# Designing a minibinder for 3-hydroxydecanoyl-[acyl-carrier-protein] dehydratase

The target is 3-hydroxydecanoyl-[acyl-carrier-protein] dehydratase: MTKQHSFEREELLQCSQGELFGPGNAQLPAPNMLMLDRVVRICEEGGHYGKGELIAELDIHPDLWFFDCHFPGDPVMPGCLGLDAMWQLVGFHLGWLGHPGRGRALGCGEVKFSGQILPDANKVTYHIHMKRVITRRLILGIADGTVSVDGREIYQANDLRVGLFTSTANF

The starting minibinder is: SALERLKALYEAAVAKSEAAGNTRMVRVLREEWEKLRNMSESDPDYLDSFDFLEGIAVYAMRQ

The two are predicted to dock like this:
């Protein structure tokens, strides 16, 4: 069976409900914390390390909730939401590979923010390069990522770490 | 060193897991530490074993 290599927002919302990868497995957040409108490409190979690649997008418009509150009279997308989007995608990749368990961000290495996402932007693009997937009693994914706005790279993150855990109460 | 920092994290994770009665987590942590400490740094699996133990220990500390 060939895996699906792109996903529209409806399918991402199914993931948020546990309906895409199944109960107890990776879920995307929703509604307000979902920082993705679509996954344009997801592959088991490719990327900088040849070990997996995701390209995903968020359409930008002035009505997005964070522009009202971050900050009043000075709207800008919080950098931490772009970082969280990258963690969301690493977790999505692990679930897409078929690994069991619920996702938890475990940290990252260096993160750089060198630009802004303003309400007049059109589109944010996330690019994830899977580096290692460690498959033992638990699953650990490690990836690098970038965020671009309208084709201009503005965030870089190294060693984004996400684990999948089958029981958070009784590990 | 990186290994010394990992050892400290590992020890804290074991202590927290014991206090919580999570014997399975204690067993996993100890097994992974024992495996790593007996590996050469030149072993092709060393980095994965290091990072796996670190990831599990971080998770255990957040429980």

All structures and binding effects here are computed predictions, not laboratory measurements.

## Helix 2 and the aromatic residues of helix 3

What does V28W do on the binder's helix 2? It brings a large predicted loss against the starting design. Val28 rests against the target's Arg137 and Phe171, and with tryptophan there the binder has no reliable modelled placement. The double ring may be too big for the space.

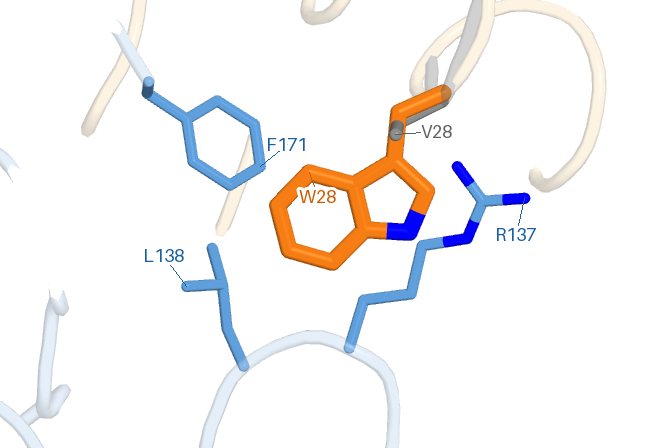
V28W is overlaid on the earlier pose, with the old side chain gray, the new one orange and target Arg137, Leu138 and Phe171 blue. These views use one predicted model apiece and draw its polar contacts as dashes; the description keeps to bonds found in a majority of the models.

How does E32N fare, one turn along the helix? The predicted effect is strongly negative. The binder's Glu32 forms a salt bridge with target Arg136, which neutral asparagine cannot do. That may be why no convincing complex emerges.

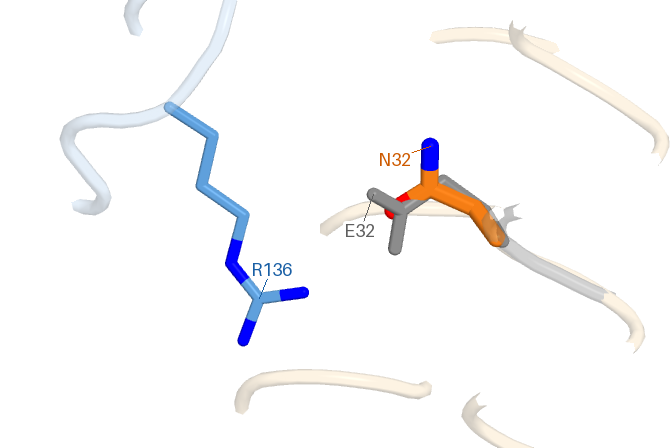
E32N is laid onto the earlier pose beside target Arg136.

What about Y59F, on helix 3? Predicted binding is essentially unchanged, so the starting design remains the current lead. Tyr59 lies against the target's Arg104 and Phe165. Phenylalanine keeps both contacts and adds target Thr168 and Phe171, suggesting that the hydroxyl is dispensable in this design.

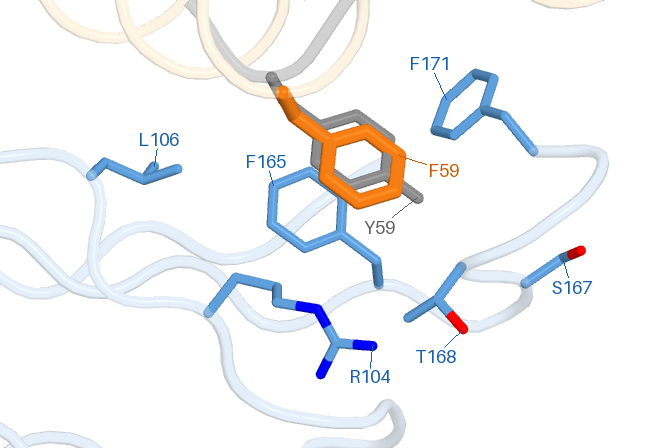
Y59F is shown with target Arg104, Phe165, Thr168 and Phe171.

Does E31L make a difference on helix 2? The variant is a much poorer predicted binder. Glu31 pairs with the target's Arg137, whereas the leucine version cannot be placed with confidence. A hydrocarbon side chain offers nothing to the arginine's charge, a likely reason for the loss.

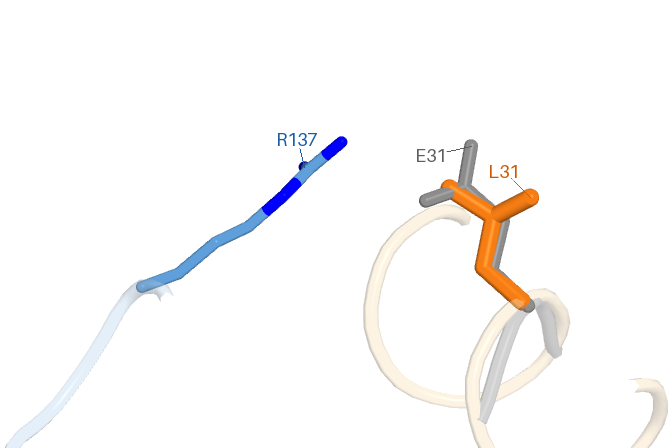
E31L is overlaid on the earlier pose next to target Arg137.

What happens with F52M on helix 3? There is a large predicted loss. Phe52 nestles among the target's Ile134, Arg136 and Leu138, and with methionine the binder's position becomes uncertain. Both are hydrophobic, but a flexible chain apparently cannot stand in for the flat ring.

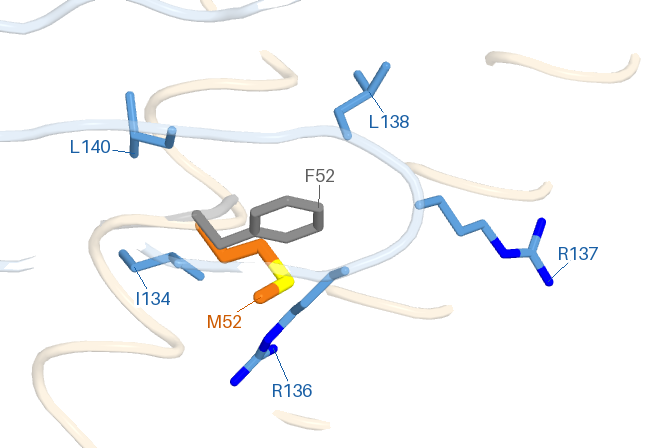
F52M is laid onto the earlier pose among target Ile134, Arg136 and Leu138.

How does helix 2 respond to M25V? The predicted effect is neutral, and Met25 stays. Methionine and valine both touch the target's Phe171, so a smaller hydrophobic group seems sufficient for this contact.

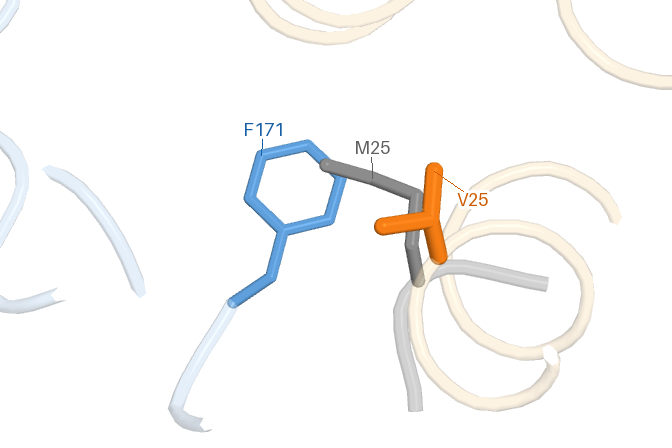
M25V is shown beside target Phe171.

What comes of E32D? The predicted loss is large. Aspartate keeps the charge that Glu32 presents to target Arg136, yet no dependable complex results. It is one carbon shorter, which suggests that reach matters as well as charge.

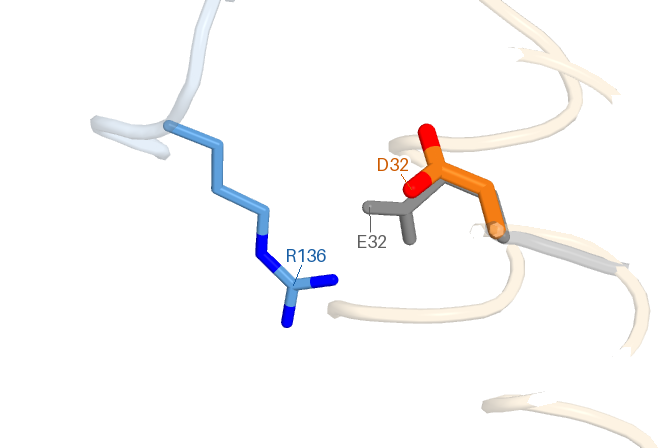
E32D is overlaid on the earlier pose near target Arg136.

Where does Y59I leave the design? It becomes a far poorer predicted binder. The tyrosine that meets target Arg104 and Phe165 is gone, and the binding mode is no longer well defined. Isoleucine branches close to the backbone and probably cannot reproduce the broad face that tyrosine and phenylalanine share.

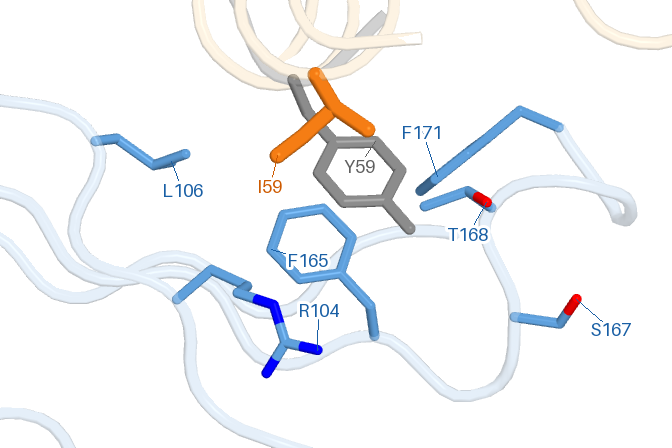
Y59I is shown with target Arg104, Leu106, Phe165 and Phe171.

What does reversing a charge with E32R do? Its predicted effect is sharply negative. The acid paired with target Arg136 becomes another arginine, and the binder finds no settled position. Repulsion is plausible, although asparagine and aspartate also cost heavily, so losing glutamate may be explanation enough.

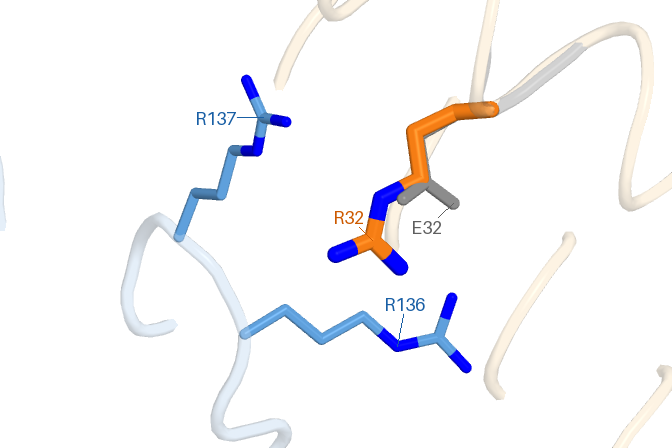
E32R is laid onto the earlier pose beside target Arg136 and Arg137.

And E31N? This trial gives a large predicted loss. Without Glu31's salt bridge to target Arg137, the modelled complex is unreliable. Neither polar asparagine nor nonpolar leucine substitutes here, pointing to a need for glutamate's charge, its length or both.

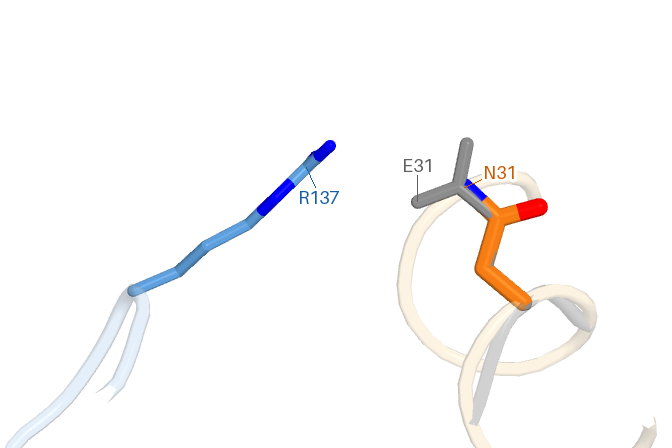
E31N is overlaid on the earlier pose near target Arg137.

## Helix 3 along the target's loops and strands

What follows from F52E? It delivers a large predicted gain, and the variant becomes the current lead. Phe52 lay against target Ile134, Arg136 and Leu138. Glu52 gives up the first of these, lies along target Arg136, Arg137 and Leu138, and hydrogen bonds to the backbone of the latter two. Meanwhile, the binder's Glu32 moves its salt bridge from target Arg136 to Arg137.

A carboxylate can accept hydrogen bonds from backbone NH groups, and its charge complements an arginine-rich loop. That probably explains why an acid suits a site that looked hydrophobic.

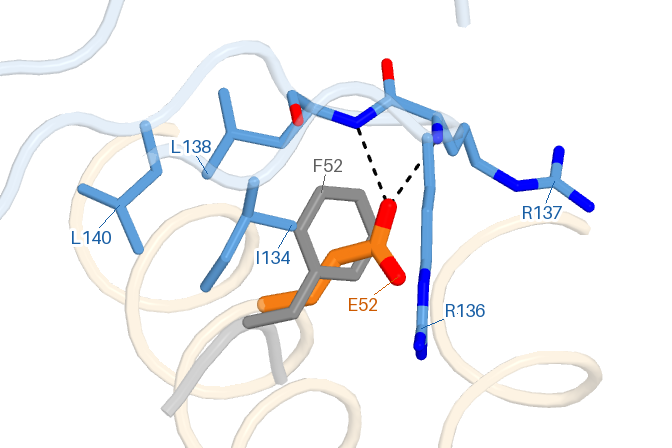
F52E is shown with target Ile134, Arg136, Arg137 and Leu138.

How does Y59D fare in this new background? The predicted effect is strongly negative. Aspartate touches target Phe165 and Phe171, just as Tyr59 does in the current lead, and the binder's Asp48 adds a backbone hydrogen bond with target Arg136. The contacts alone do not explain the loss, but holding a charge against two aromatic rings is likely costly.

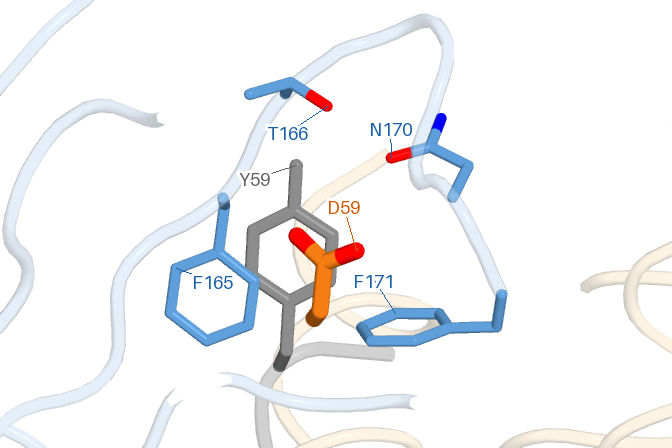
Y59D is shown near target Phe165, Asn170 and Phe171.

What is the effect of D48V, early in helix 3? The result is a much poorer predicted binder. Asp48 bridges the target's Arg132 and Arg136 while touching its Ile134, and the valine variant has no trustworthy placement. Valine could suit the isoleucine, but presumably cannot make up for the missing charge pairs.

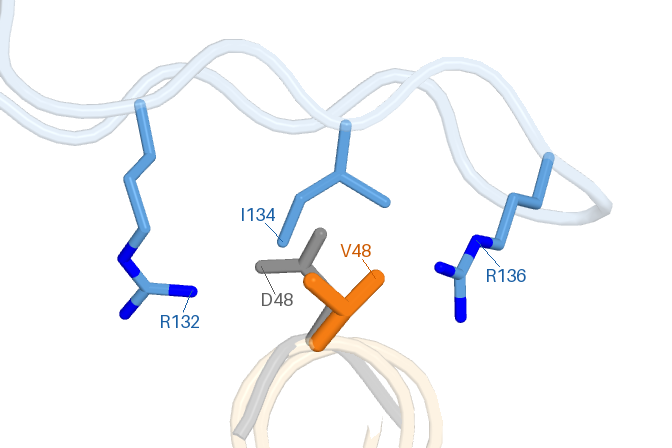
D48V is laid onto the earlier pose with target Arg132, Ile134 and Arg136.

What does R62Q do at the other end of that helix? It yields a predicted gain and joins F52E in the current lead. Arginine and glutamine both hydrogen bond to the backbone of target Ala105. The differences appear elsewhere: binder Glu54 gains a salt bridge with target Arg161, and binder Tyr59 comes against target Arg104. Removing a positive charge may let the helix settle better on this basic surface.

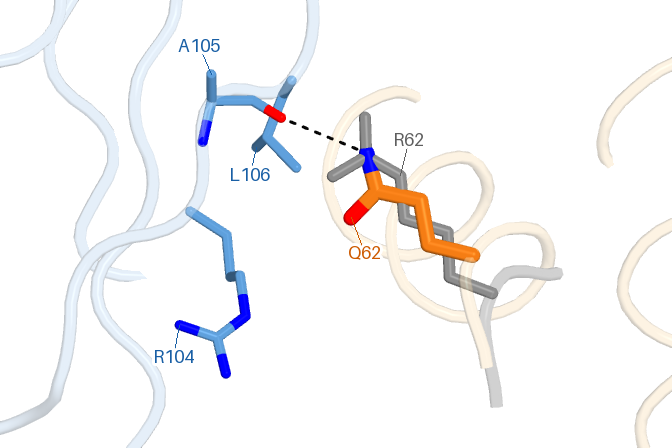
R62Q is shown beside target Arg104, Ala105 and Leu106.

## The patch around the target's Phe165

How does Y59N compare with the current lead? It is a poorer predicted binder. Tyr59 now contacts target Arg104, Phe165, Thr168 and Phe171, and hydrogen bonds to that threonine's backbone. Asparagine retains only target Phe165, while the binder's Arg27 ends up near the like charge of target Arg137. The reduced packing probably contributes to the loss.

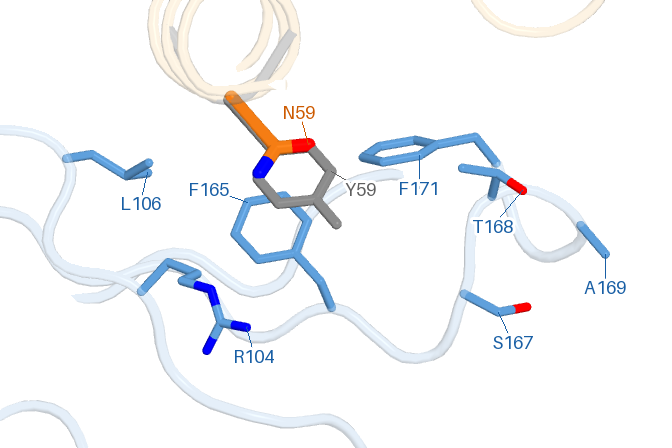
Y59N is shown among target Arg104, Phe165, Thr168 and Phe171.

What about Y59M at the same site? The predicted loss is large. Methionine reaches target Phe165 and Phe171 but lacks tyrosine's contacts with target Arg104 and Thr168. The binder's Glu52 also stops leaning on target Leu138. Only phenylalanine has matched tyrosine here, so an aromatic ring seems to matter more than hydrophobicity alone.

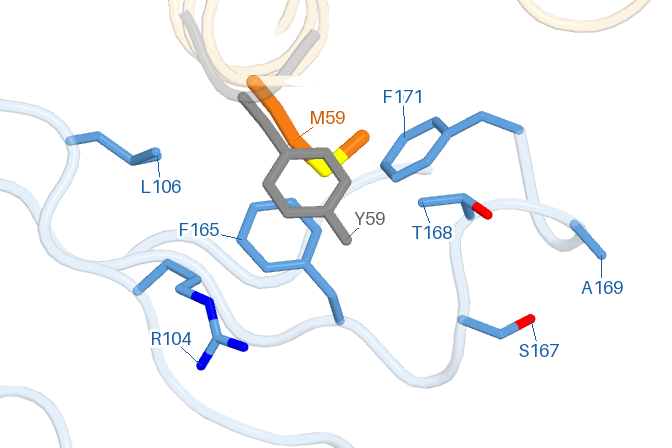
Y59M is shown with target Arg104, Phe165, Thr168 and Phe171.

## The target's stretch from Arg132 to Leu138

What does E52M do to the current lead? The predicted effect is negative. Methionine contacts target Ile134, Arg136, Arg137 and Leu138, and binder Ile56 picks up target Arg137, but Glu52's hydrogen bonds to the loop backbone disappear. Broader packing appears to be worth less than those bonds and the negative charge.

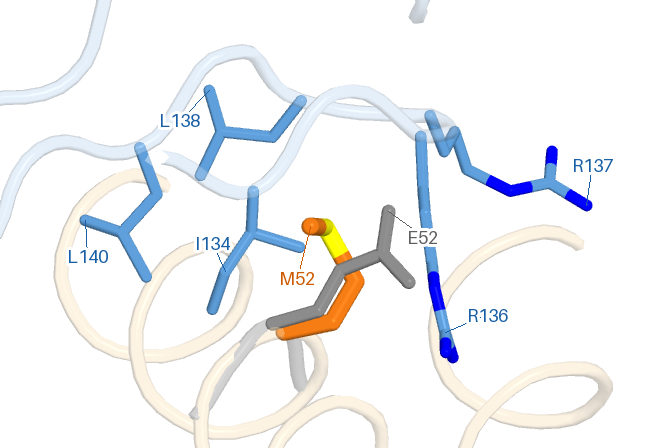
E52M is shown among target Ile134, Arg136, Arg137 and Leu138.

How does I56E turn out, one turn further along helix 3? It causes a large predicted loss. Ile56 sits against target Leu138 and Phe171, whereas glutamate only grazes target Leu138 and Phe165. The disturbance reaches helix 2, where Val28 leaves target Phe171 and Glu31 loses its salt bridge to target Arg137. The isoleucine's hydrophobic fit may help hold both helices in place.

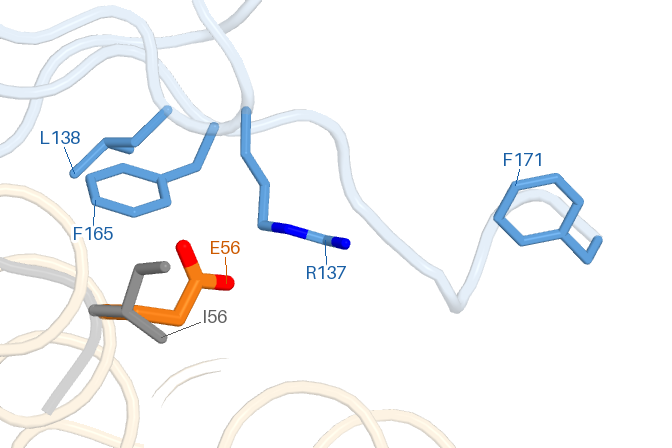
I56E is shown near target Arg137, Leu138, Phe165 and Phe171.

Does L47E alter predicted binding? There is no appreciable change, and Leu47 is retained. Leucine rests on target Arg132, and glutamate keeps that contact while adding a salt bridge and a backbone hydrogen bond. The new bonds bring no evident benefit, perhaps because pairing the charges means giving up their interactions with water.

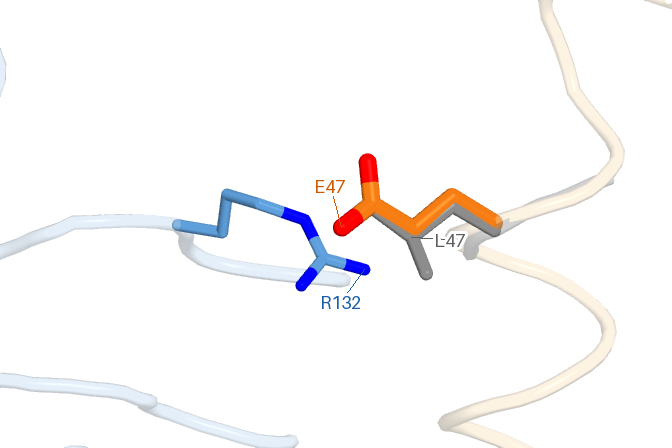
L47E is shown beside target Arg132.

## The whole interface

The best design overall carries F52E and R62Q: SALERLKALYEAAVAKSEAAGNTRMVRVLREEWEKLRNMSESDPDYLDSFDELEGIAVYAMQQ

It is a far better predicted binder than the starting design, and its interface is modelled with confidence.

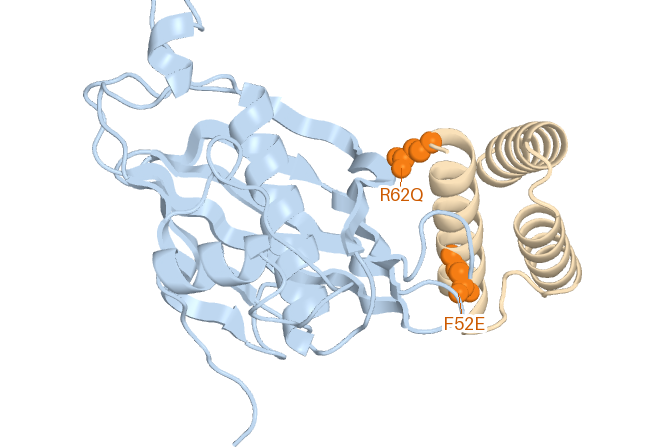
The final complex shows the target in pale blue and the binder in pale orange, with the F52E and R62Q side chains as orange spheres.

The predictions favor a binder that meets this target's arginines with well-placed acids. Binder Glu31 and Glu32 pair with target Arg137, and binder Asp48 spans target Arg132 and Arg136. Every replacement tried at these positions brings a large predicted loss, even aspartate at 32. The binder's Asp45, Asp51 and Glu54 also form salt bridges, though no trial tests them. At binder position 52, the preference is for glutamate, which can bond to the target's loop backbone. At 62, neutral glutamine is favored over arginine.

The predictions also favor nonpolar packing around the target's Leu138, Phe165 and Phe171. On the binder, that means compact valine at 28, hydrophobic isoleucine at 56 and an aromatic ring at 59, while positions 25 and 47 each tolerate the one substitute tried. The changes to avoid are a bulky ring at 28, methionine at 52, loss of the ring at 59, removal of the key acids, and new acids at 56 or 59, where the target offers mainly hydrophobic partners.